Designing a minibinder against a phage envelope protein

The target is a phage envelope protein, or possibly one domain of it: MFTIEQIHQAFTKVKSGADFPQFVQDLKGIGVIFYDNFVSDGRTKYYGSNGFSLNAESKYPEMQVNDISSSDSLKHAISIHQQGQTDYPTFCKQAADAGVEKWRTHMIEMTVTYLDKKGEKLTVEPIPMP

The starting design is an 84-residue minibinder: SRLKFSRERAEAPGFDSSQMLYIINAELDEVPIDELEGTDEELGLYERSLRFARVMHDANPTPTTTAILERVEAYYRRVLELRQ

All structures and binding changes described here are computed predictions, not laboratory measurements.

Step 1. Problem: The working design, meaning the best so far, is initially the starting sequence. Its Arg48, in helix 2, forms a salt bridge with target Asp19. What does Arg48Ile do? Solution: Computed binding goes down sharply, and Arg48 stays. Ile48 packs against target Ala18, and binder Phe15 gains contact with target Phe20 and Phe23. Isoleucine cannot pair with a carboxylate, so the lost salt bridge probably outweighs this added packing.

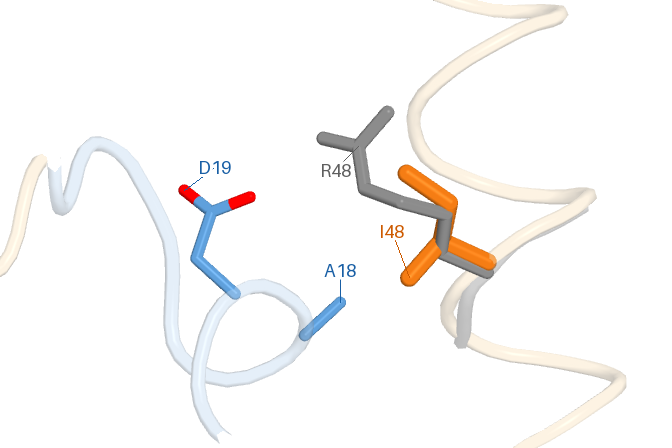
Arg48Ile near target Ala18 and Asp19, with the old side chain gray, the new one orange and target residues blue. Each close-up shows one of several predicted models, with close polar atoms joined by dashes; only those that persist from model to model count as bonds in the text.

Step 2. Problem: Binder Ser17, in helix 1, only grazes target Phe20, Asn37 and Trp103. How does Ser17Ala fare? Solution: The mutation is predicted to be strongly deleterious and is dropped. The variant has no reliable bound arrangement. Such faint contacts do not explain this, though the serine hydroxyl may help shape the beginning of the helix.

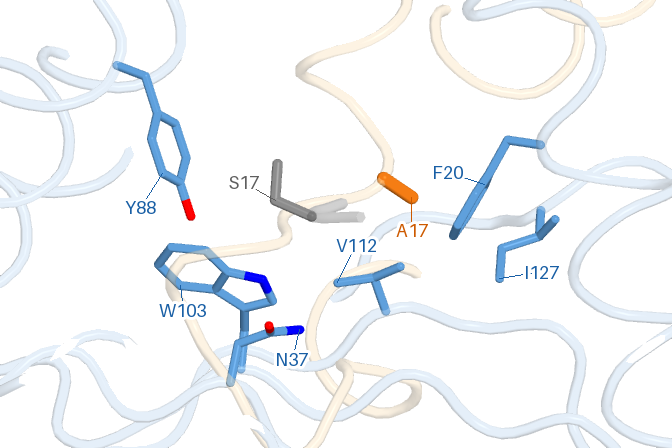
Ser17Ala, overlaid on the working design's pose, with target Phe20, Asn37, Trp103 and their neighbours.

Step 3. Problem: Arg7, in a binder loop, brushes target Val14 and Lys15. What follows from Arg7Leu? Solution: The variant is predicted to bind far worse, so arginine remains. The prediction cannot place this binder on the target with confidence. The old contacts offer little explanation; perhaps the loop needs a long polar side chain here to keep its shape.

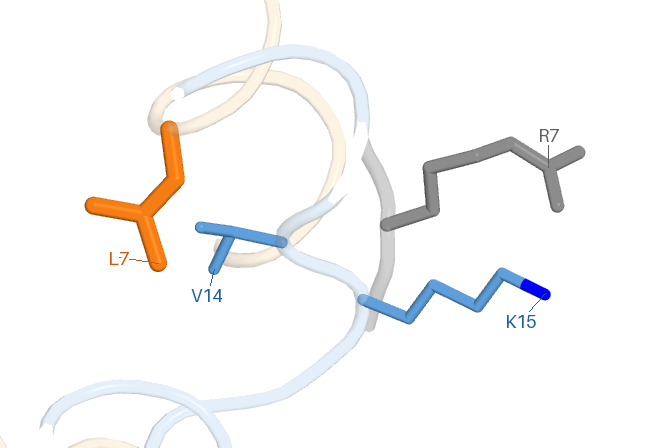
Arg7Leu, overlaid on the working design's pose, beside target Val14 and Lys15.

Step 4. Problem: Arg48Tyr puts an aromatic ring and a hydroxyl in place of the binder arginine that pairs with target Asp19. What is the effect? Solution: The modelled interaction gets much weaker, and the mutation is set aside. No dependable binding position emerges. Tyrosine can donate a hydrogen bond but, like isoleucine, is uncharged, so both results suggest that Asp19 favors a positive partner.

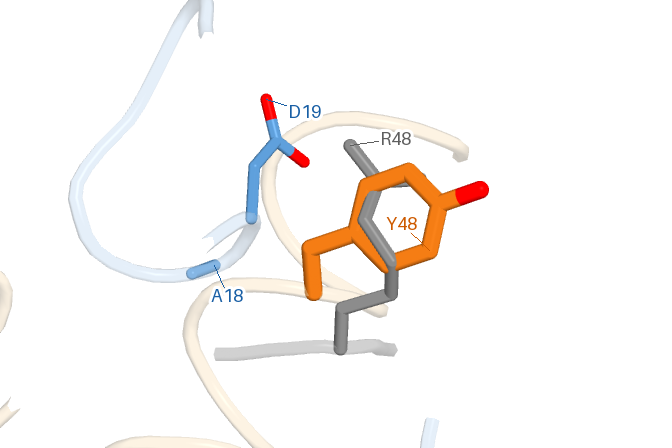
Arg48Tyr, overlaid on the working design's pose, near target Ala18 and Asp19.

Step 5. Problem: Binder Glu27, in helix 1, packs against target Ser16 and hydrogen bonds to both that residue and the backbone of target Gly17. What happens with Glu27Arg? Solution: Computed binding goes down, and Glu27 is retained. Arg27 makes no lasting contact with the target, although binder Phe15 again picks up target Phe20 and Phe23. A carboxylate accepts hydrogen bonds from hydroxyls and backbone amides, whereas arginine's side chain donates them, which probably makes it a poor match here.

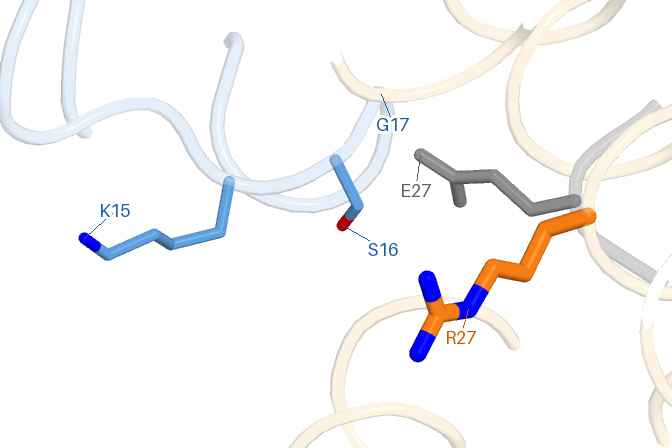
Glu27Arg beside target Lys15, Ser16 and Gly17.

Step 6. Problem: Val55, in the binder's helix 2, rests on target Pro126 and Pro128. What comes of adding one carbon through Val55Ile? Solution: The variant is predicted to bind worse and is not kept. Ile55 holds on to Pro128 but loses Pro126. Elsewhere, the backbone of binder Gly14 hydrogen bonds to target Tyr88, and binder Phe15 meets target Phe20 and Phe23. The smaller valine seems to fit the two proline rings better.

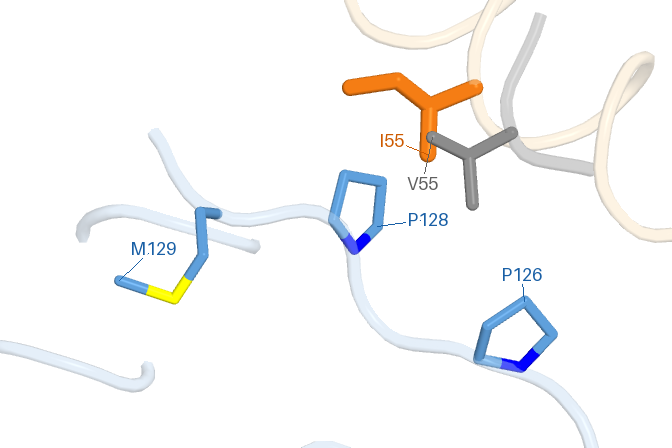
Val55Ile with target Pro126, Pro128 and Met129.

Step 7. Problem: Binder Arg51, in helix 2, lightly touches target Met129 and Pro130. How does Arg51Lys compare? Solution: The mutation is predicted to be neutral, so the working design stands. Lys51 hydrogen bonds to the backbone of both residues, and binder Asp16 gains a hydrogen bond to target Asn37. Bonds to the tip of a chain may add little, since water competes for such exposed groups.

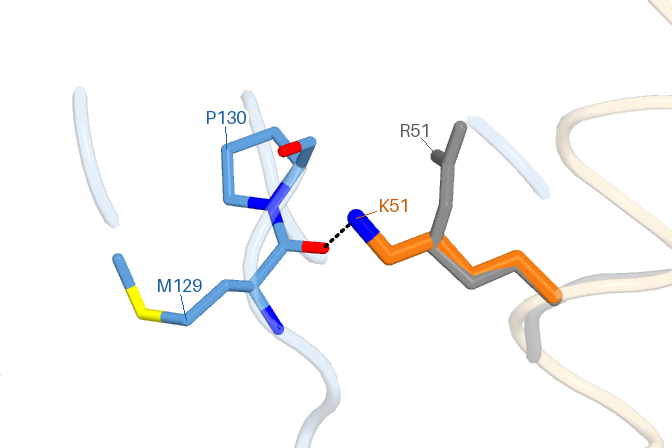
Arg51Lys next to target Met129 and Pro130.

Step 8. Problem: Phe52, in the binder's helix 2, lies against target Pro21 and Pro128. What is expected of Phe52Leu? Solution: Computed binding goes down by a large margin, and Phe52 stays. The variant's placement on the target becomes uncertain. Aromatic faces stack well against proline rings, and leucine, though also hydrophobic, probably lacks the breadth to span these two.

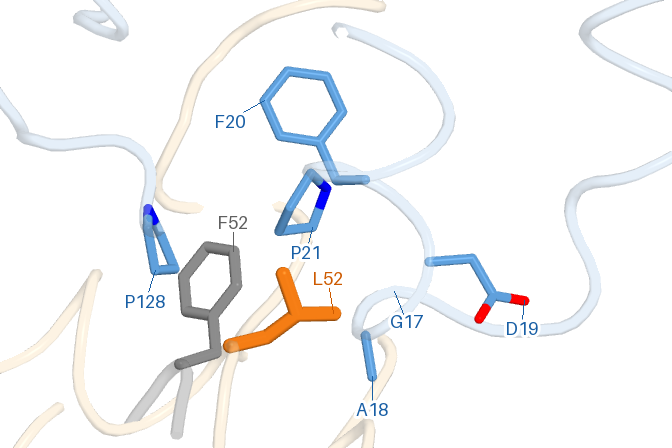
Phe52Leu, overlaid on the working design's pose, with target Phe20, Pro21, Pro128 and their neighbours.

Step 9. Problem: Pro13, in a binder loop, makes only glancing contact with target Lys59 and Tyr88. What does Pro13Leu do? Solution: The modelled interaction gets stronger, and Leu13 enters the working design. The leucine itself only skims Tyr88, but binder Arg7 now packs against target His8 and Phe11, and binder Ala10 against Phe11 too. Removing proline's backbone constraint may let the loop settle onto this target helix.

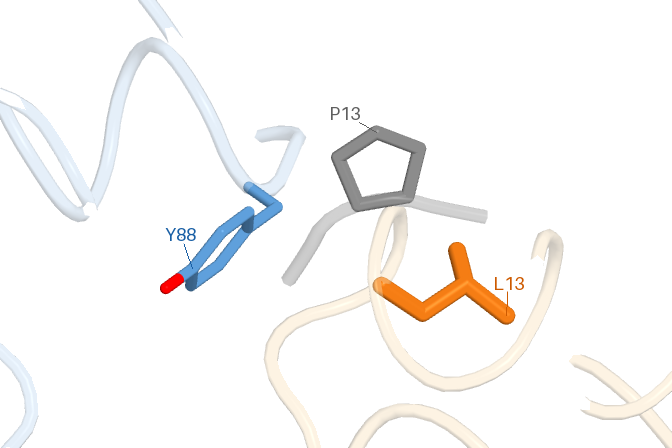
Pro13Leu near target Tyr88, with the proline version overlaid on the leucine version's pose.

Step 10. Problem: Glu27Asp keeps the charge but shortens the binder side chain that hydrogen bonds to target Ser16 and the Gly17 backbone. How does it fare? Solution: It is predicted to be deleterious, and glutamate remains. Asp27 has no persistent target contact, while binder Leu13 and Ser17 gain packing against target Tyr88 and Glu125, respectively. Taken with Glu27Arg, this suggests that the site needs both a hydrogen bond acceptor and glutamate's reach.

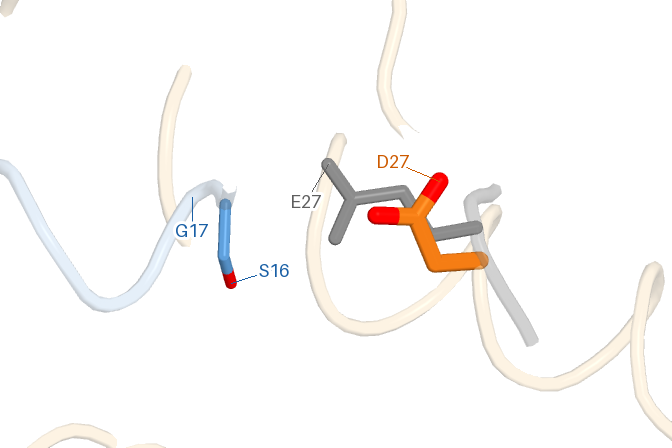
Glu27Asp beside target Ser16 and Gly17.

Step 11. Problem: Arg9 sits in a binder loop and has no consistent contact with the target. What results from Arg9Lys? Solution: Computed binding is essentially unchanged, and the mutation is not adopted. Lys9 also stays clear of the target, and a hydrogen bond from binder Ser17 to target Glu125 disappears. Exchanging one positive residue for another away from the interface probably matters little.

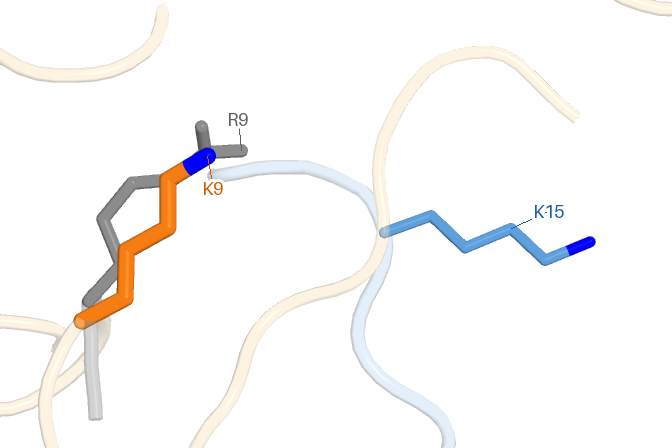
Arg9Lys with target Lys15.

Step 12. Problem: Binder Ala12, in the loop before helix 1, just grazes target Tyr88. What is the effect of Ala12Asp? Solution: The mutation is predicted to be beneficial and joins Leu13 in the working design. Asp12 likewise only grazes Tyr88, and two hydrogen bonds are lost: binder Ser17 to target Glu125, and binder Ser18 to target Tyr114. The contacts do not explain the gain. Aspartate might favor a useful turn or be drawn toward target Lys59, though no salt bridge appears.

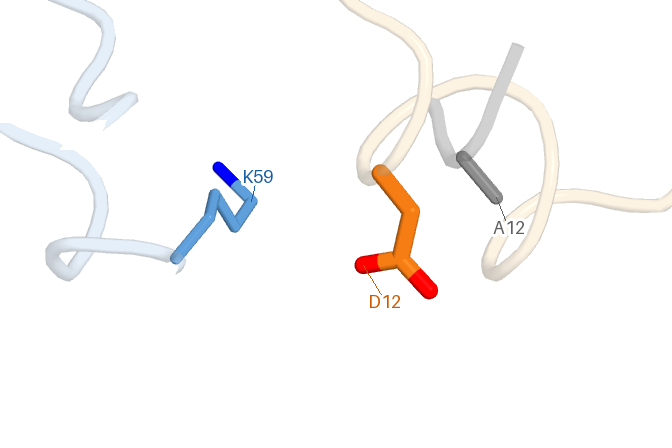
Ala12Asp with target Lys59.

Step 13. Problem: Binder Asp16, just before helix 1, packs against target Trp103 and Val112, close to the negative charge of target Glu125. What happens with Asp16Ser? Solution: Computed binding goes up, and Ser16 is carried forward. Serine keeps only the Val112 contact. Binder Glu11 gains packing against target His8, while binder Arg7 leaves target Phe11 and binder Met56 leaves Glu125. The likely benefit is that a small neutral residue avoids repelling Glu125 and spares a charge from sitting against nonpolar side chains.

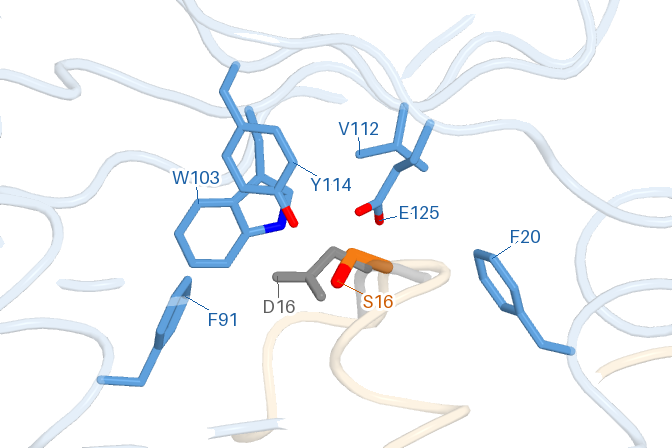
Asp16Ser among target Trp103, Val112, Tyr114, Glu125 and nearby residues.

Step 14. Problem: Binder Ser16 now packs against target Val112. How does the longer, still uncharged side chain of Ser16Gln compare? Solution: The modelled interaction gets weaker, so serine stays. Gln16 packs against target Trp103 and Val112 and hydrogen bonds to target Tyr114. The backbone of binder Phe15 gains a hydrogen bond to target Thr105, but that of binder Ser17 loses one to target Glu125. Despite its extra contacts, glutamine may displace the adjoining backbone, implying that this site prefers a residue both small and neutral.

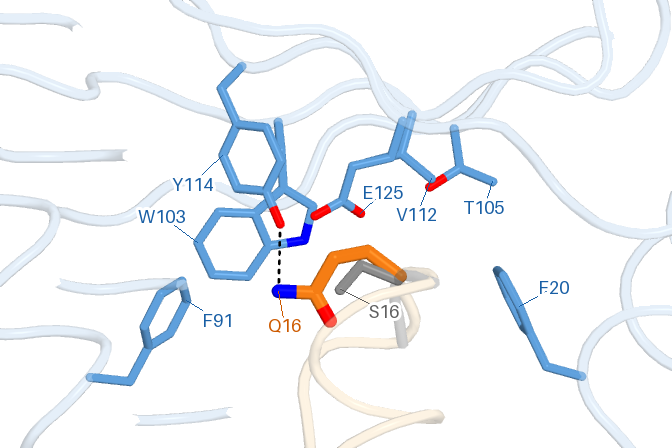
Ser16Gln among target Trp103, Thr105, Val112, Tyr114, Glu125 and nearby residues.

Step 15. Problem: Ala10, in the binder's loop, is in faint contact with target Phe11. What does Ala10Leu do? Solution: The variant is predicted to bind about as well, and Ala10 remains. Leu10 packs against target Val14, and the backbone of binder Phe15 hydrogen bonds to target Trp103. However, binder Phe5 loses Val14 and binder Glu11 loses target His8, so the gains and losses plausibly cancel.

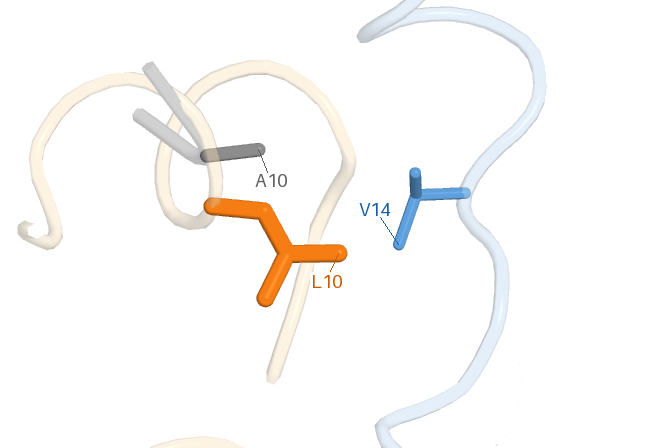
Ala10Leu beside target Val14.

Step 16. Problem: Binder Tyr22, in helix 1, packs against target His81 and Gly84. What follows when Tyr22Phe removes its hydroxyl? Solution: The mutation is predicted to be neutral, and Tyr22 is kept. Phe22 preserves both contacts, and the backbone of binder Phe15 again finds target Trp103. The ring, rather than the hydroxyl, appears to do the work.

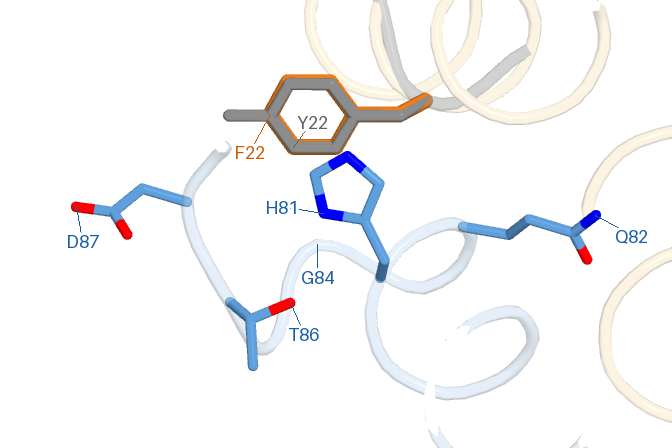
Tyr22Phe with target His81, Gln82, Gly84, Thr86 and Asp87.

The best design overall carries Ala12Asp, Pro13Leu and Asp16Ser, has a confidently modelled interface, and is predicted to bind far better than the start: SRLKFSRERAEDLGFSSSQMLYIINAELDEVPIDELEGTDEELGLYERSLRFARVMHDANPTPTTTAILERVEAYYRRVLELRQ

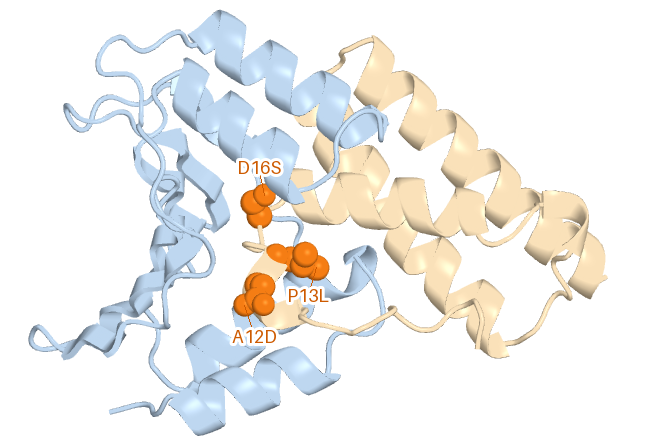
The final complex, with the target pale blue, the binder pale orange and the side chains that differ from the start as orange spheres.

For this target, the predictions favor well-matched anchors on the binder's helices: a positive Arg48 opposite target Asp19, a full-length Glu27 reaching target Ser16 and Gly17, an aromatic Phe52 against target Phe20, Pro21 and Pro128, and a compact Val55 across target Pro126 and Pro128. Either tyrosine or phenylalanine serves at binder position 22, against target His81 and Gly84.

Other contacts in the final model are not tested by mutation. Binder Met20, Ile23 and Ile24 cover the target surface around Gly17, and binder Phe15 nestles among target Phe11, Val14, Phe20 and Phe23. Binder Ser18, Gln19, Asn25 and Thr64 supply hydrogen bonds to the target helix spanning Ser79 to Gln83.

In and beside the binder's opening loop, the predictions favor aspartate at 12, leucine over proline at 13, and a small neutral residue at 16, along with the original Arg7 and Ser17. They argue against a negative charge at 16 near target Glu125, extra bulk at 16 or 55, a shorter or positive residue at 27, and loss of the charge at 48 or the ring at 52. Added contacts alone do not promise stronger computed binding, especially when they cost an existing anchor.